Target, holo-ACP synthase from Archangiaceae: MRLVGHGIDIVEVGRIRDLLATSREDFEPAWFTSVEQEAARQHPDPAAFYARRHAAKEAVLKALGTGLTQDIAPIDVEIQAQESGAPVVVLSGGALAVAKQLGIRRWLLSISDTEHLAIASALALQDDS

Starting minibinder, 63 residues: GFKPMDLTKPEAADWLLKLFDREAAKFVRRKERGQGRPLSDRQRAIVDAALDKHKDKIREMNA

The two are predicted to dock like this:
């Protein structure tokens, strides 16, 4: 497996909590899919949940090289969880188109959090050829 | 800049950790700039705990 893109992001949970308190109607739909919003409602700390997703989306967008050519929005990146709890990257729209152009076949996504910070690393992988 | 890399190589973890250290330093500089002062001892401990936790995740990516 060859690594062809990578991104890292560090997000303060408090910043996300403030955005949800002061700007939710603009912030939440711009950054999170309906699937992610439903999952956040089931979580005991929605701000921490969203901070992890925000960090992951930023890391994925960085790995795609979002300054290349395309209008790629955070909503184009959806972070899901497997039964194991492992995060999964699902792309749509412009983000999916760029990933296909780059030959990205797989993602490795790692997310860590504490009470105060969420950190994500995203690795974009292609097949060896 | 970024170079394609084979994640099966033994040096991959060290390379990923160096990239993480660079991004962590950028985060700290932005936070200090935004608050207009260096991190306090308490802020540094909070940041370091989160950074150390994530380094363990990076080391596990090649395991």
């Amino acid at each position: 497996m060859r690594l062809v893109g990578h991104g890292i992001d560090i997000v303060e949970v408090g910043r996300i909590r403030d955005l949800l308190a002061t700007s939710r109607e603009d912030f939440e739909p711009a950054w999170f899919t309906s699937v992610e919003q439903e999952a956040a409602r089931q979580h005991p700390d929605p701000a921490a949940f969203y901070a992890r997703r925000h960090a992951a989306k930023e890391a994925v967008l960085k790995a795609l090289g979002t300054g290349l050519t395309q209008d790629i929005a955070p909503i184009d990146v959806e972070i899901q969880a497997q039964e194991s709890g492992a995060p999964v990257v699902v792309l749509s729209g412009g983000a999916l188109a760029v990933a296909k152009q780059l030959g990205i076949r797989r993602w490795l996504l790692s997310i860590s959090d504490t009470e105060h910070l969420a950190i994500a690393s995203a690795l974009a992988l292609q097949d060896d050829s | 800049g970024f170079k394609p890399m084979d994640l099966t190589k033994p040096e991959a973890a060290d390379w990923l950790l160096k990239l993480f250290d660079r991004e962590a330093a950028k985060f700290v500089r932005r936070k200090e700039r935004g608050q207009g002062r260096p991190l306090s001892d308490r802020q540094r401990a909070i940041v370091d705990a989160a950074l150390d936790k994530h380094k363990d995740k990076i080391r596990e990516m090649n395991a």

The site lay mostly on target strands, within M1 to E12 and L108 to L123, with T114 and H116 in a loop. A short binder strand paired with the backbone of target L3. Binder helix 1 crossed target H6, I8, I10 and E12, while helix 2 ran from target H116 toward L108. Every structure here, and every gain, loss or lack of effect, was estimated by computation rather than measured.

## Step 1: N62→L

With N62→L, binding was predicted to improve, and the variant became the parent. Neither side chain, at the end of helix 2, held a steady target contact, and binder F2 lost its packing against target G5. The contacts did not explain the gain; leucine's preference for helices may have contributed.

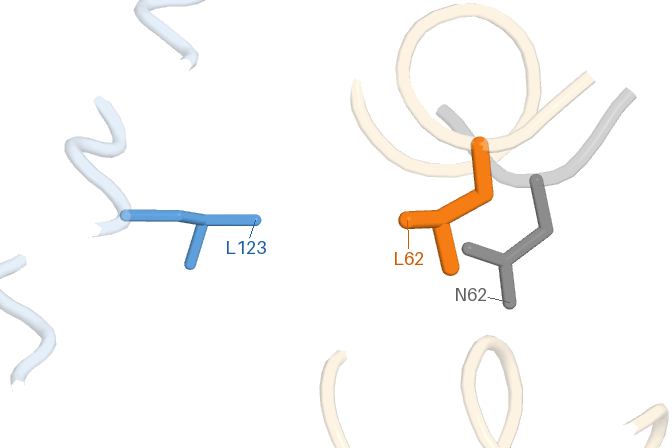
N62→L near target L123, with the old side chain gray, the new one orange and the target's residues blue. Dashes in these pictures mark polar contacts in a single prediction; the description keeps to bonds found in a majority of the models.

## Step 2: L7→F and F20→W

The changes were L7→F and F20→W, and the computed verdict was strongly destabilizing for binding. On the binder strand, F7 kept the backbone hydrogen bond to target M1 but stopped packing against it. In helix 1, W20 reached target I10 as well as I8 and I119. Either larger side chain may have fitted poorly.

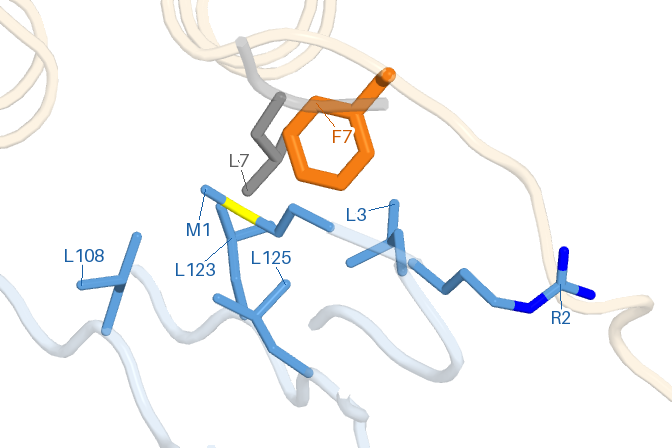
L7→F among target M1, L3, L108, L123 and L125.

## Step 3: L51→E and K53→R

On this prediction, L51→E with K53→R in helix 2 made binding weaker. Binder R53 preserved the hydrogen bond to the backbone of target D113. Binder E51 grazed target I119, so a charge beside hydrophobic surface was a plausible cost, though it was not tested alone.

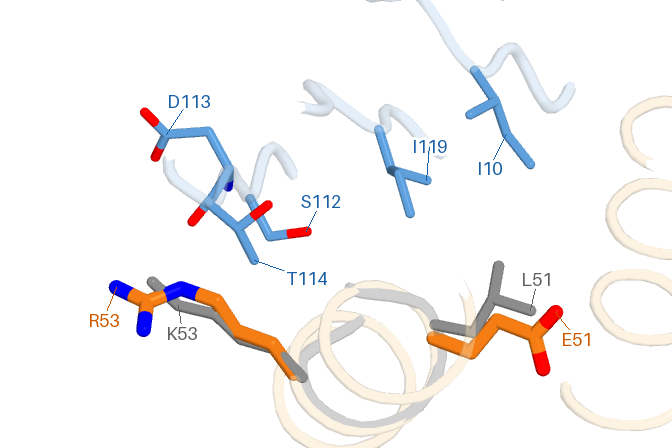
L51→E and K53→R near target I10, D113 and I119.

## Step 4: A24→V

With A24→V in helix 1, binding was expected to suffer. Alanine had only brushed target I10, whereas valine packed against it. The added contact brought no net benefit, perhaps because β-branched valine suits a helix less well.

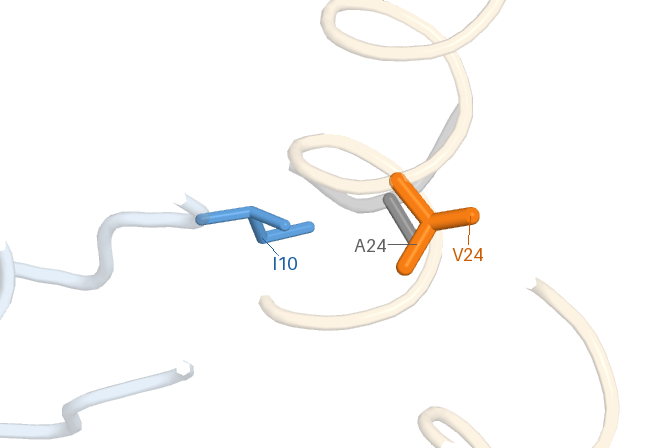
A24→V beside target I10.

## Step 5: M61→W

For M61→W, the modelled verdict was destabilizing for binding. Late in helix 2, methionine had rested on target L108, S110 and L123, and tryptophan added L109 and S121. A rigid ring probably fitted this patch less comfortably than a flexible chain.

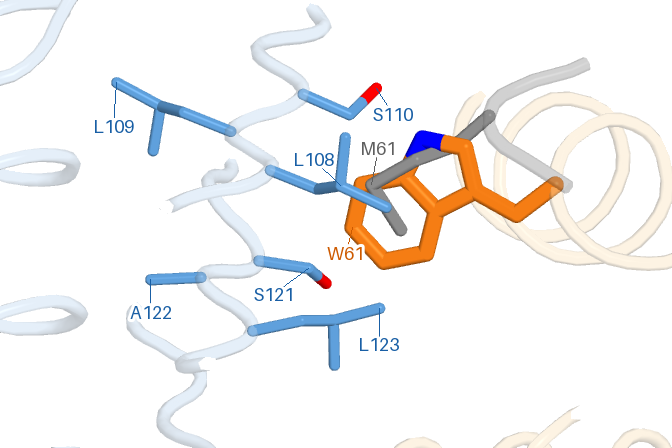
M61→W against target L108, L109, S110, S121 and L123.

## Step 6: P4→L

P4→L made essentially no difference to predicted binding. In the binder's opening loop, proline had skimmed target R2 and L3, and leucine settled against R2. The parent kept its proline.

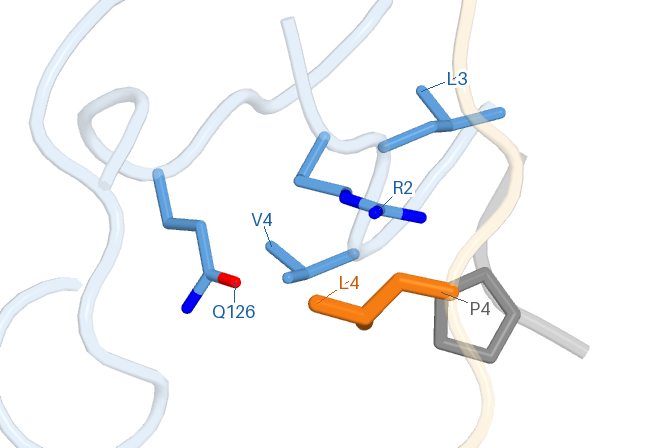
P4→L near target R2, L3 and V4.

## Step 7: A50→F

With A50→F in helix 2, binding was predicted to be severely compromised. Alanine had sat against target L117, and the ring spread onto S112, D113, T114, A118 and I119 too. Meanwhile, binder K53 lost its hydrogen bond to target D113, binder I46 left target H116, and binder H54 left target A120. The bulk appeared to displace its neighbours.

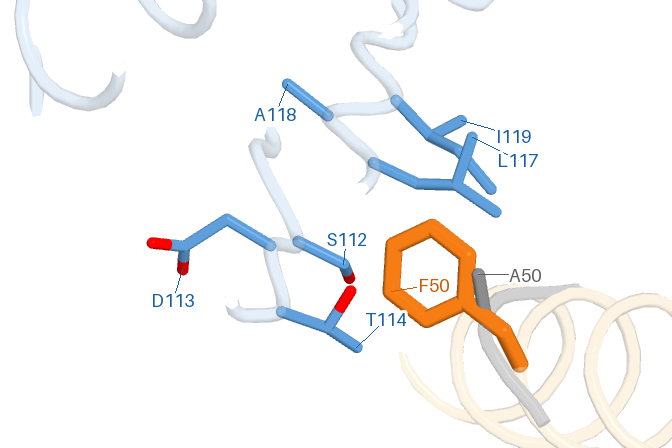
A50→F among target S112, D113, T114, L117 and I119.

## Step 8: A50→Y

The change was A50→Y, and the computed verdict was strongly destabilizing for binding. Tyrosine met target T114 and H116 in addition to L117. Binder I46 and K53 lost the same contacts as with phenylalanine, and binder H54 came off target S110. Both rings suggested that the helix needed a small residue here to sit close.

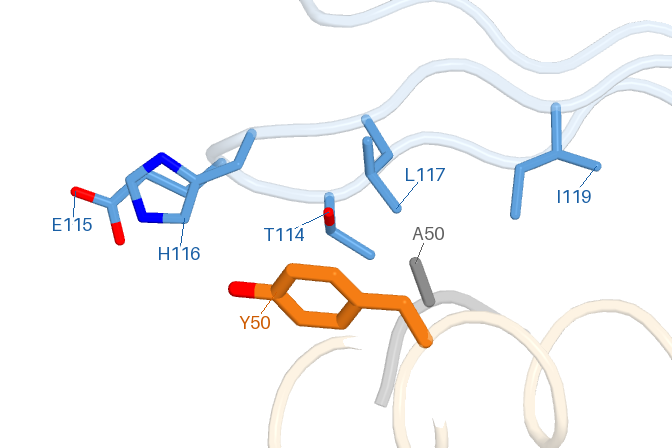
A50→Y beside target T114, H116 and L117.

## Step 9: I46→V

On this prediction, I46→V left binding about the same, and it was not adopted. Valine in helix 2 still reached target H116, so isoleucine's extra carbon seemed dispensable.

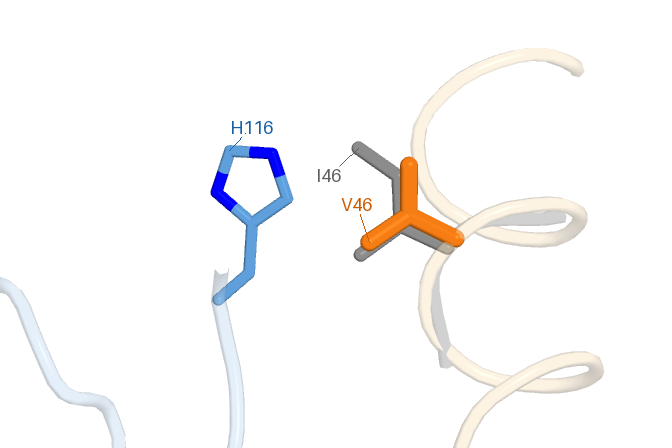
I46→V against target H116.

## Step 10: F20→Y

With F20→Y, binding was expected to weaken. The helix 1 ring stayed on target I8 and gained packing and a hydrogen bond with S121, but lost I119. The new polar contact apparently did not repay the lost hydrophobic one or the cost of taking a hydroxyl out of water.

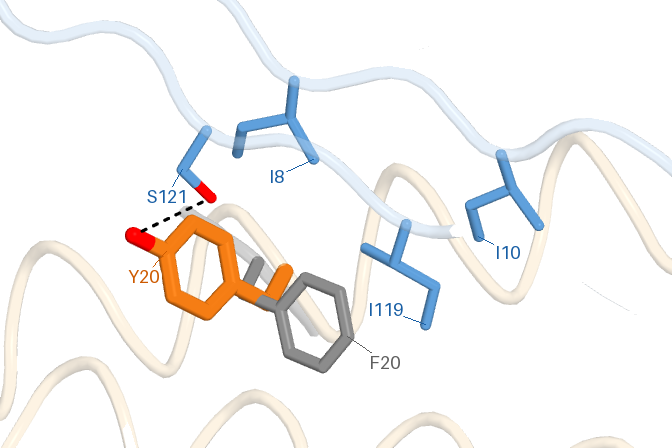
F20→Y among target I8, I10, I119 and S121.

## Step 11: L7→Q and K31→L

For L7→Q with K31→L, the modelled verdict was a large loss of binding. Binder Q7 held no lasting contact, giving up the backbone hydrogen bond to target M1 and the packing on M1 and L3. In helix 1, L31 still touched target E12 but could not form lysine's salt bridge. Either loss could have mattered.

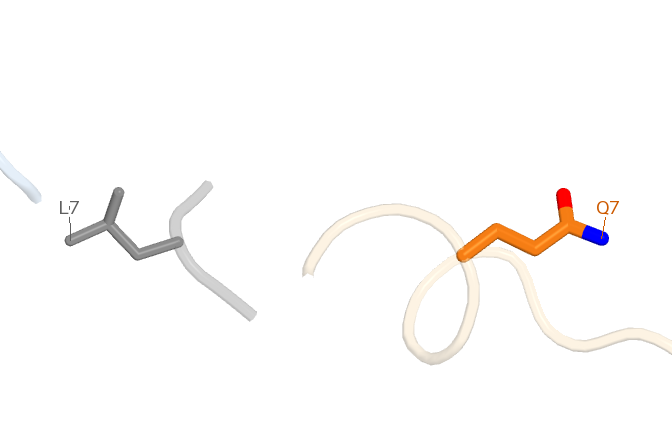
L7→Q, with the old binder laid onto the new pose and no target residue near enough to draw.

## Step 12: L19→Y and L51→V

L19→Y with L51→V left predicted binding roughly level, and neither was carried forward. In helix 1, Y19 kept leucine's packing on target H6, added a hydrogen bond to it, and reached G7 and I8. Binder V51 only skirted target I119. The changes may each have been neutral, or may have cancelled.

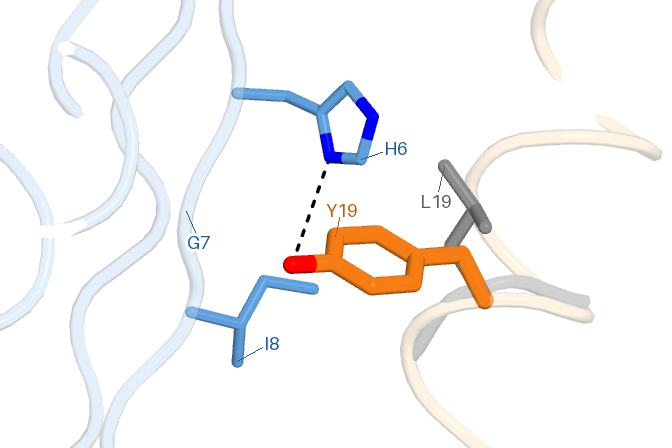
L19→Y beside target H6, G7 and I8.

## Step 13: T8→V and I58→K

With T8→V and I58→K, binding was predicted to be far poorer. Binder T8, in a loop, had lightly touched target M1, and I58 in helix 2 had brushed target S121. The variant could not be placed reliably on the target, so its contacts offered no explanation.

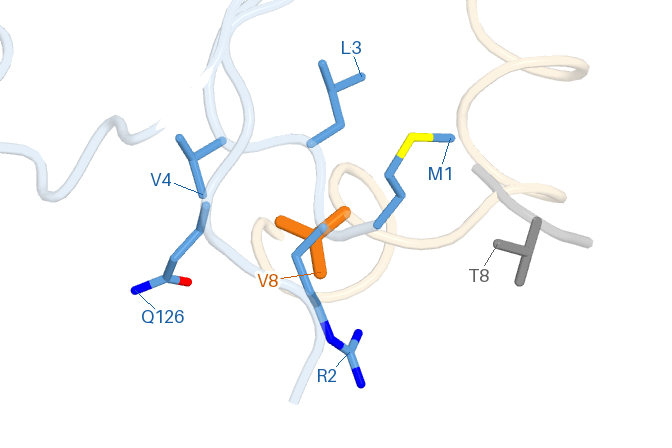
T8→V near target M1, R2 and L3, with the variant laid onto the parent's pose.

## Step 14: L7→W

The change was L7→W, and the computed verdict was destabilizing for binding. Tryptophan kept target L3 and reached L108, L123 and L125, but lost both packing and the backbone hydrogen bond with M1. Wider hydrophobic contact seemed a poor trade for that hold on the target strand.

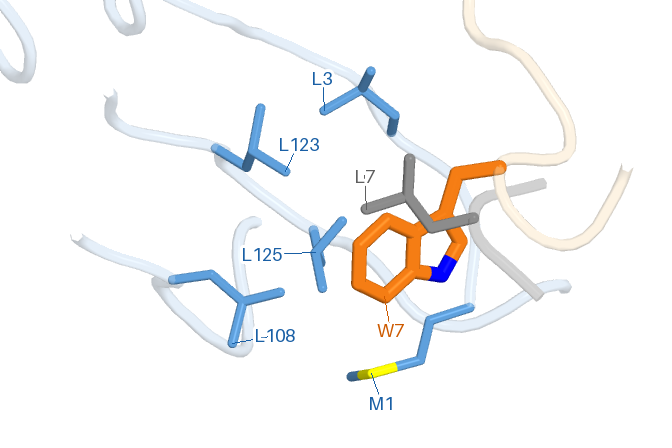
L7→W among target M1, L3, L108, L123 and L125.

## Step 15: V47→I

On this prediction, V47→I made binding neither clearly stronger nor weaker. The longer helix 2 side chain turned a glancing contact with target L117 into packing, but the parent stood.

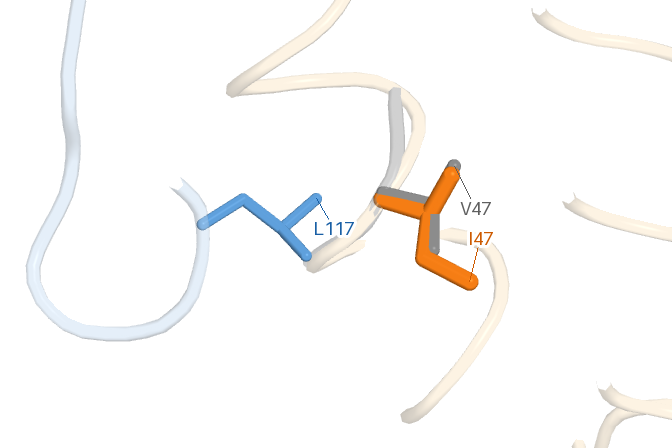
V47→I against target L117.

## Step 16: I46→F

With I46→F, binding was expected to be compromised. The ring left target H116 for S112, D113, T114, L117 and I119, and binder M61 lost target S110. Since valine had been tolerated, the larger group may have shifted how helix 2 sat.

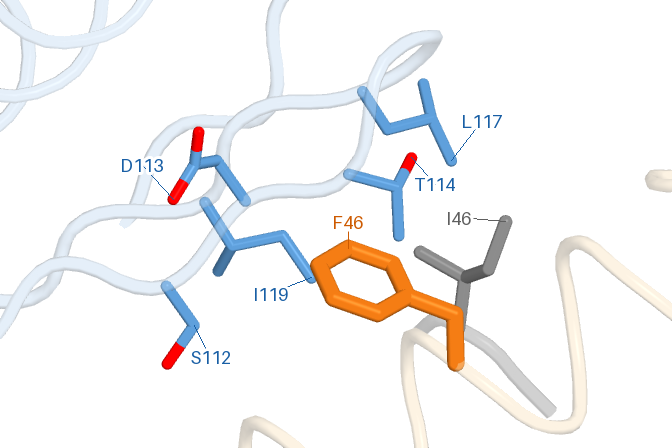
I46→F near target S112, D113, T114, L117 and I119, with the old binder laid onto the new pose.

## Step 17: L51→F

For L51→F, the modelled verdict was stabilizing for binding, and it joined N62→L in the parent. Leucine had scarcely reached target I10 and I119, whereas phenylalanine packed against I119. Binder F20 also gained target I10, and binder V47 gained target L117. The ring probably filled spare room in the hydrophobic cluster between the helices and the target.

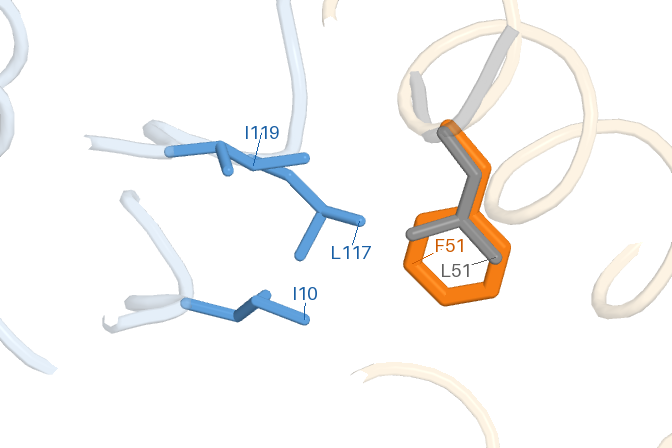
L51→F near target I10, L117 and I119.

## Step 18: W15→F and G34→S

W15→F with G34→S, both in helix 1, made predicted binding stronger, and both were kept. Binder F15 retained tryptophan's contacts with target L3 and H6, while position 34 had no stable contact before or after. Binder D6 gained a salt bridge to target R2, and binder K9 and A12 closed onto target M1. The smaller ring may have let this end settle, or serine may have steadied the helix; neither was isolated.

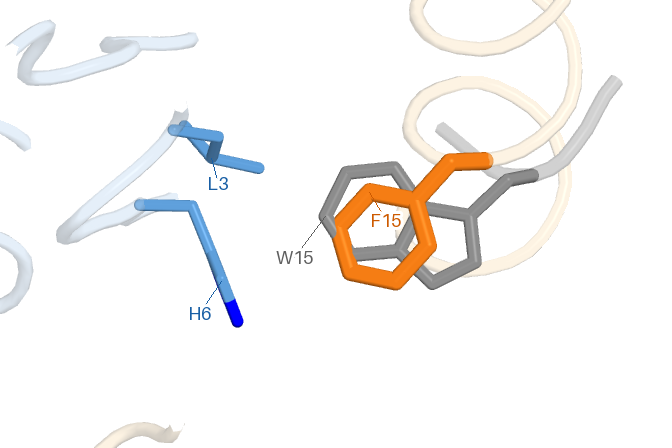
W15→F against target L3 and H6.

## Step 19: P4→G and D6→N

With P4→G and D6→N, binding was predicted to be largely untouched, and the parent stayed. Binder G4 gave up packing on target V4, and binder N6 lost the salt bridge to target R2. Binder A12 and L62 also left target M1. A new backbone hydrogen bond from binder K3 to target R2 may have compensated.

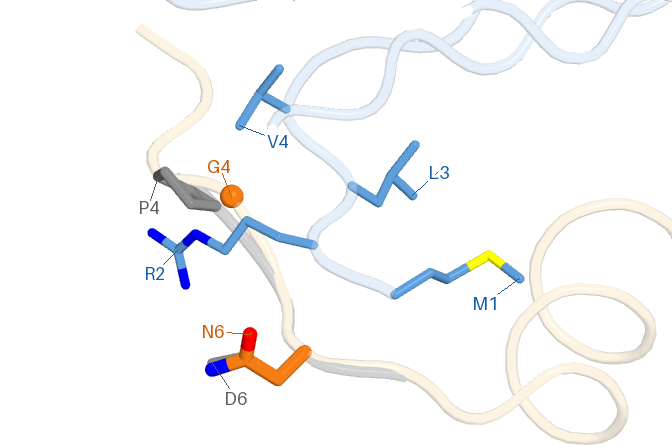
P4→G and D6→N beside target M1, R2, L3 and V4.

## The final design

The best design came from step 18 and carried W15→F, G34→S, L51→F and N62→L. Its predicted binding was far better than the start's, and its interface was modelled with confidence.

Final sequence: GFKPMDLTKPEAADFLLKLFDREAAKFVRRKERSQGRPLSDRQRAIVDAAFDKHKDKIREMLA

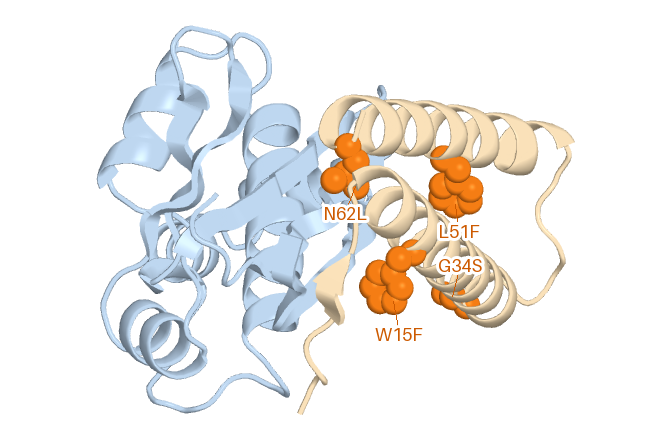
The whole final complex, with the target pale blue, the binder pale orange and side chains that differ from the start as orange spheres.

## What the target wants

The predictions favored a hydrophobic centre of binder L16, F20, F27 and F51 over target I8, I10, L117 and I119. Helix 2 added polar anchors, with binder H54 hydrogen-bonded to target S112 and S121, and binder K53 to the backbone of target D113. That helix did best with small alanine at 50, isoleucine or valine at 46 and 47, flexible methionine at 61 and leucine at 62.

At the edges, the favored design paired binder M5 and L7 with the backbone of target L3 and M1, set binder F15 on target L3 and H6, and bridged binder K31 to target E12. Binder positions 4 and 6 appeared tolerant.

The predictions argued against aromatic rings at binder positions 46 and 50, tryptophan at 7 or 61, tyrosine at 20, valine at 24 and, less certainly, a charge at 51. Extra bulk helped at loosely packed position 51, but usually hurt where the side chain already sat against the target.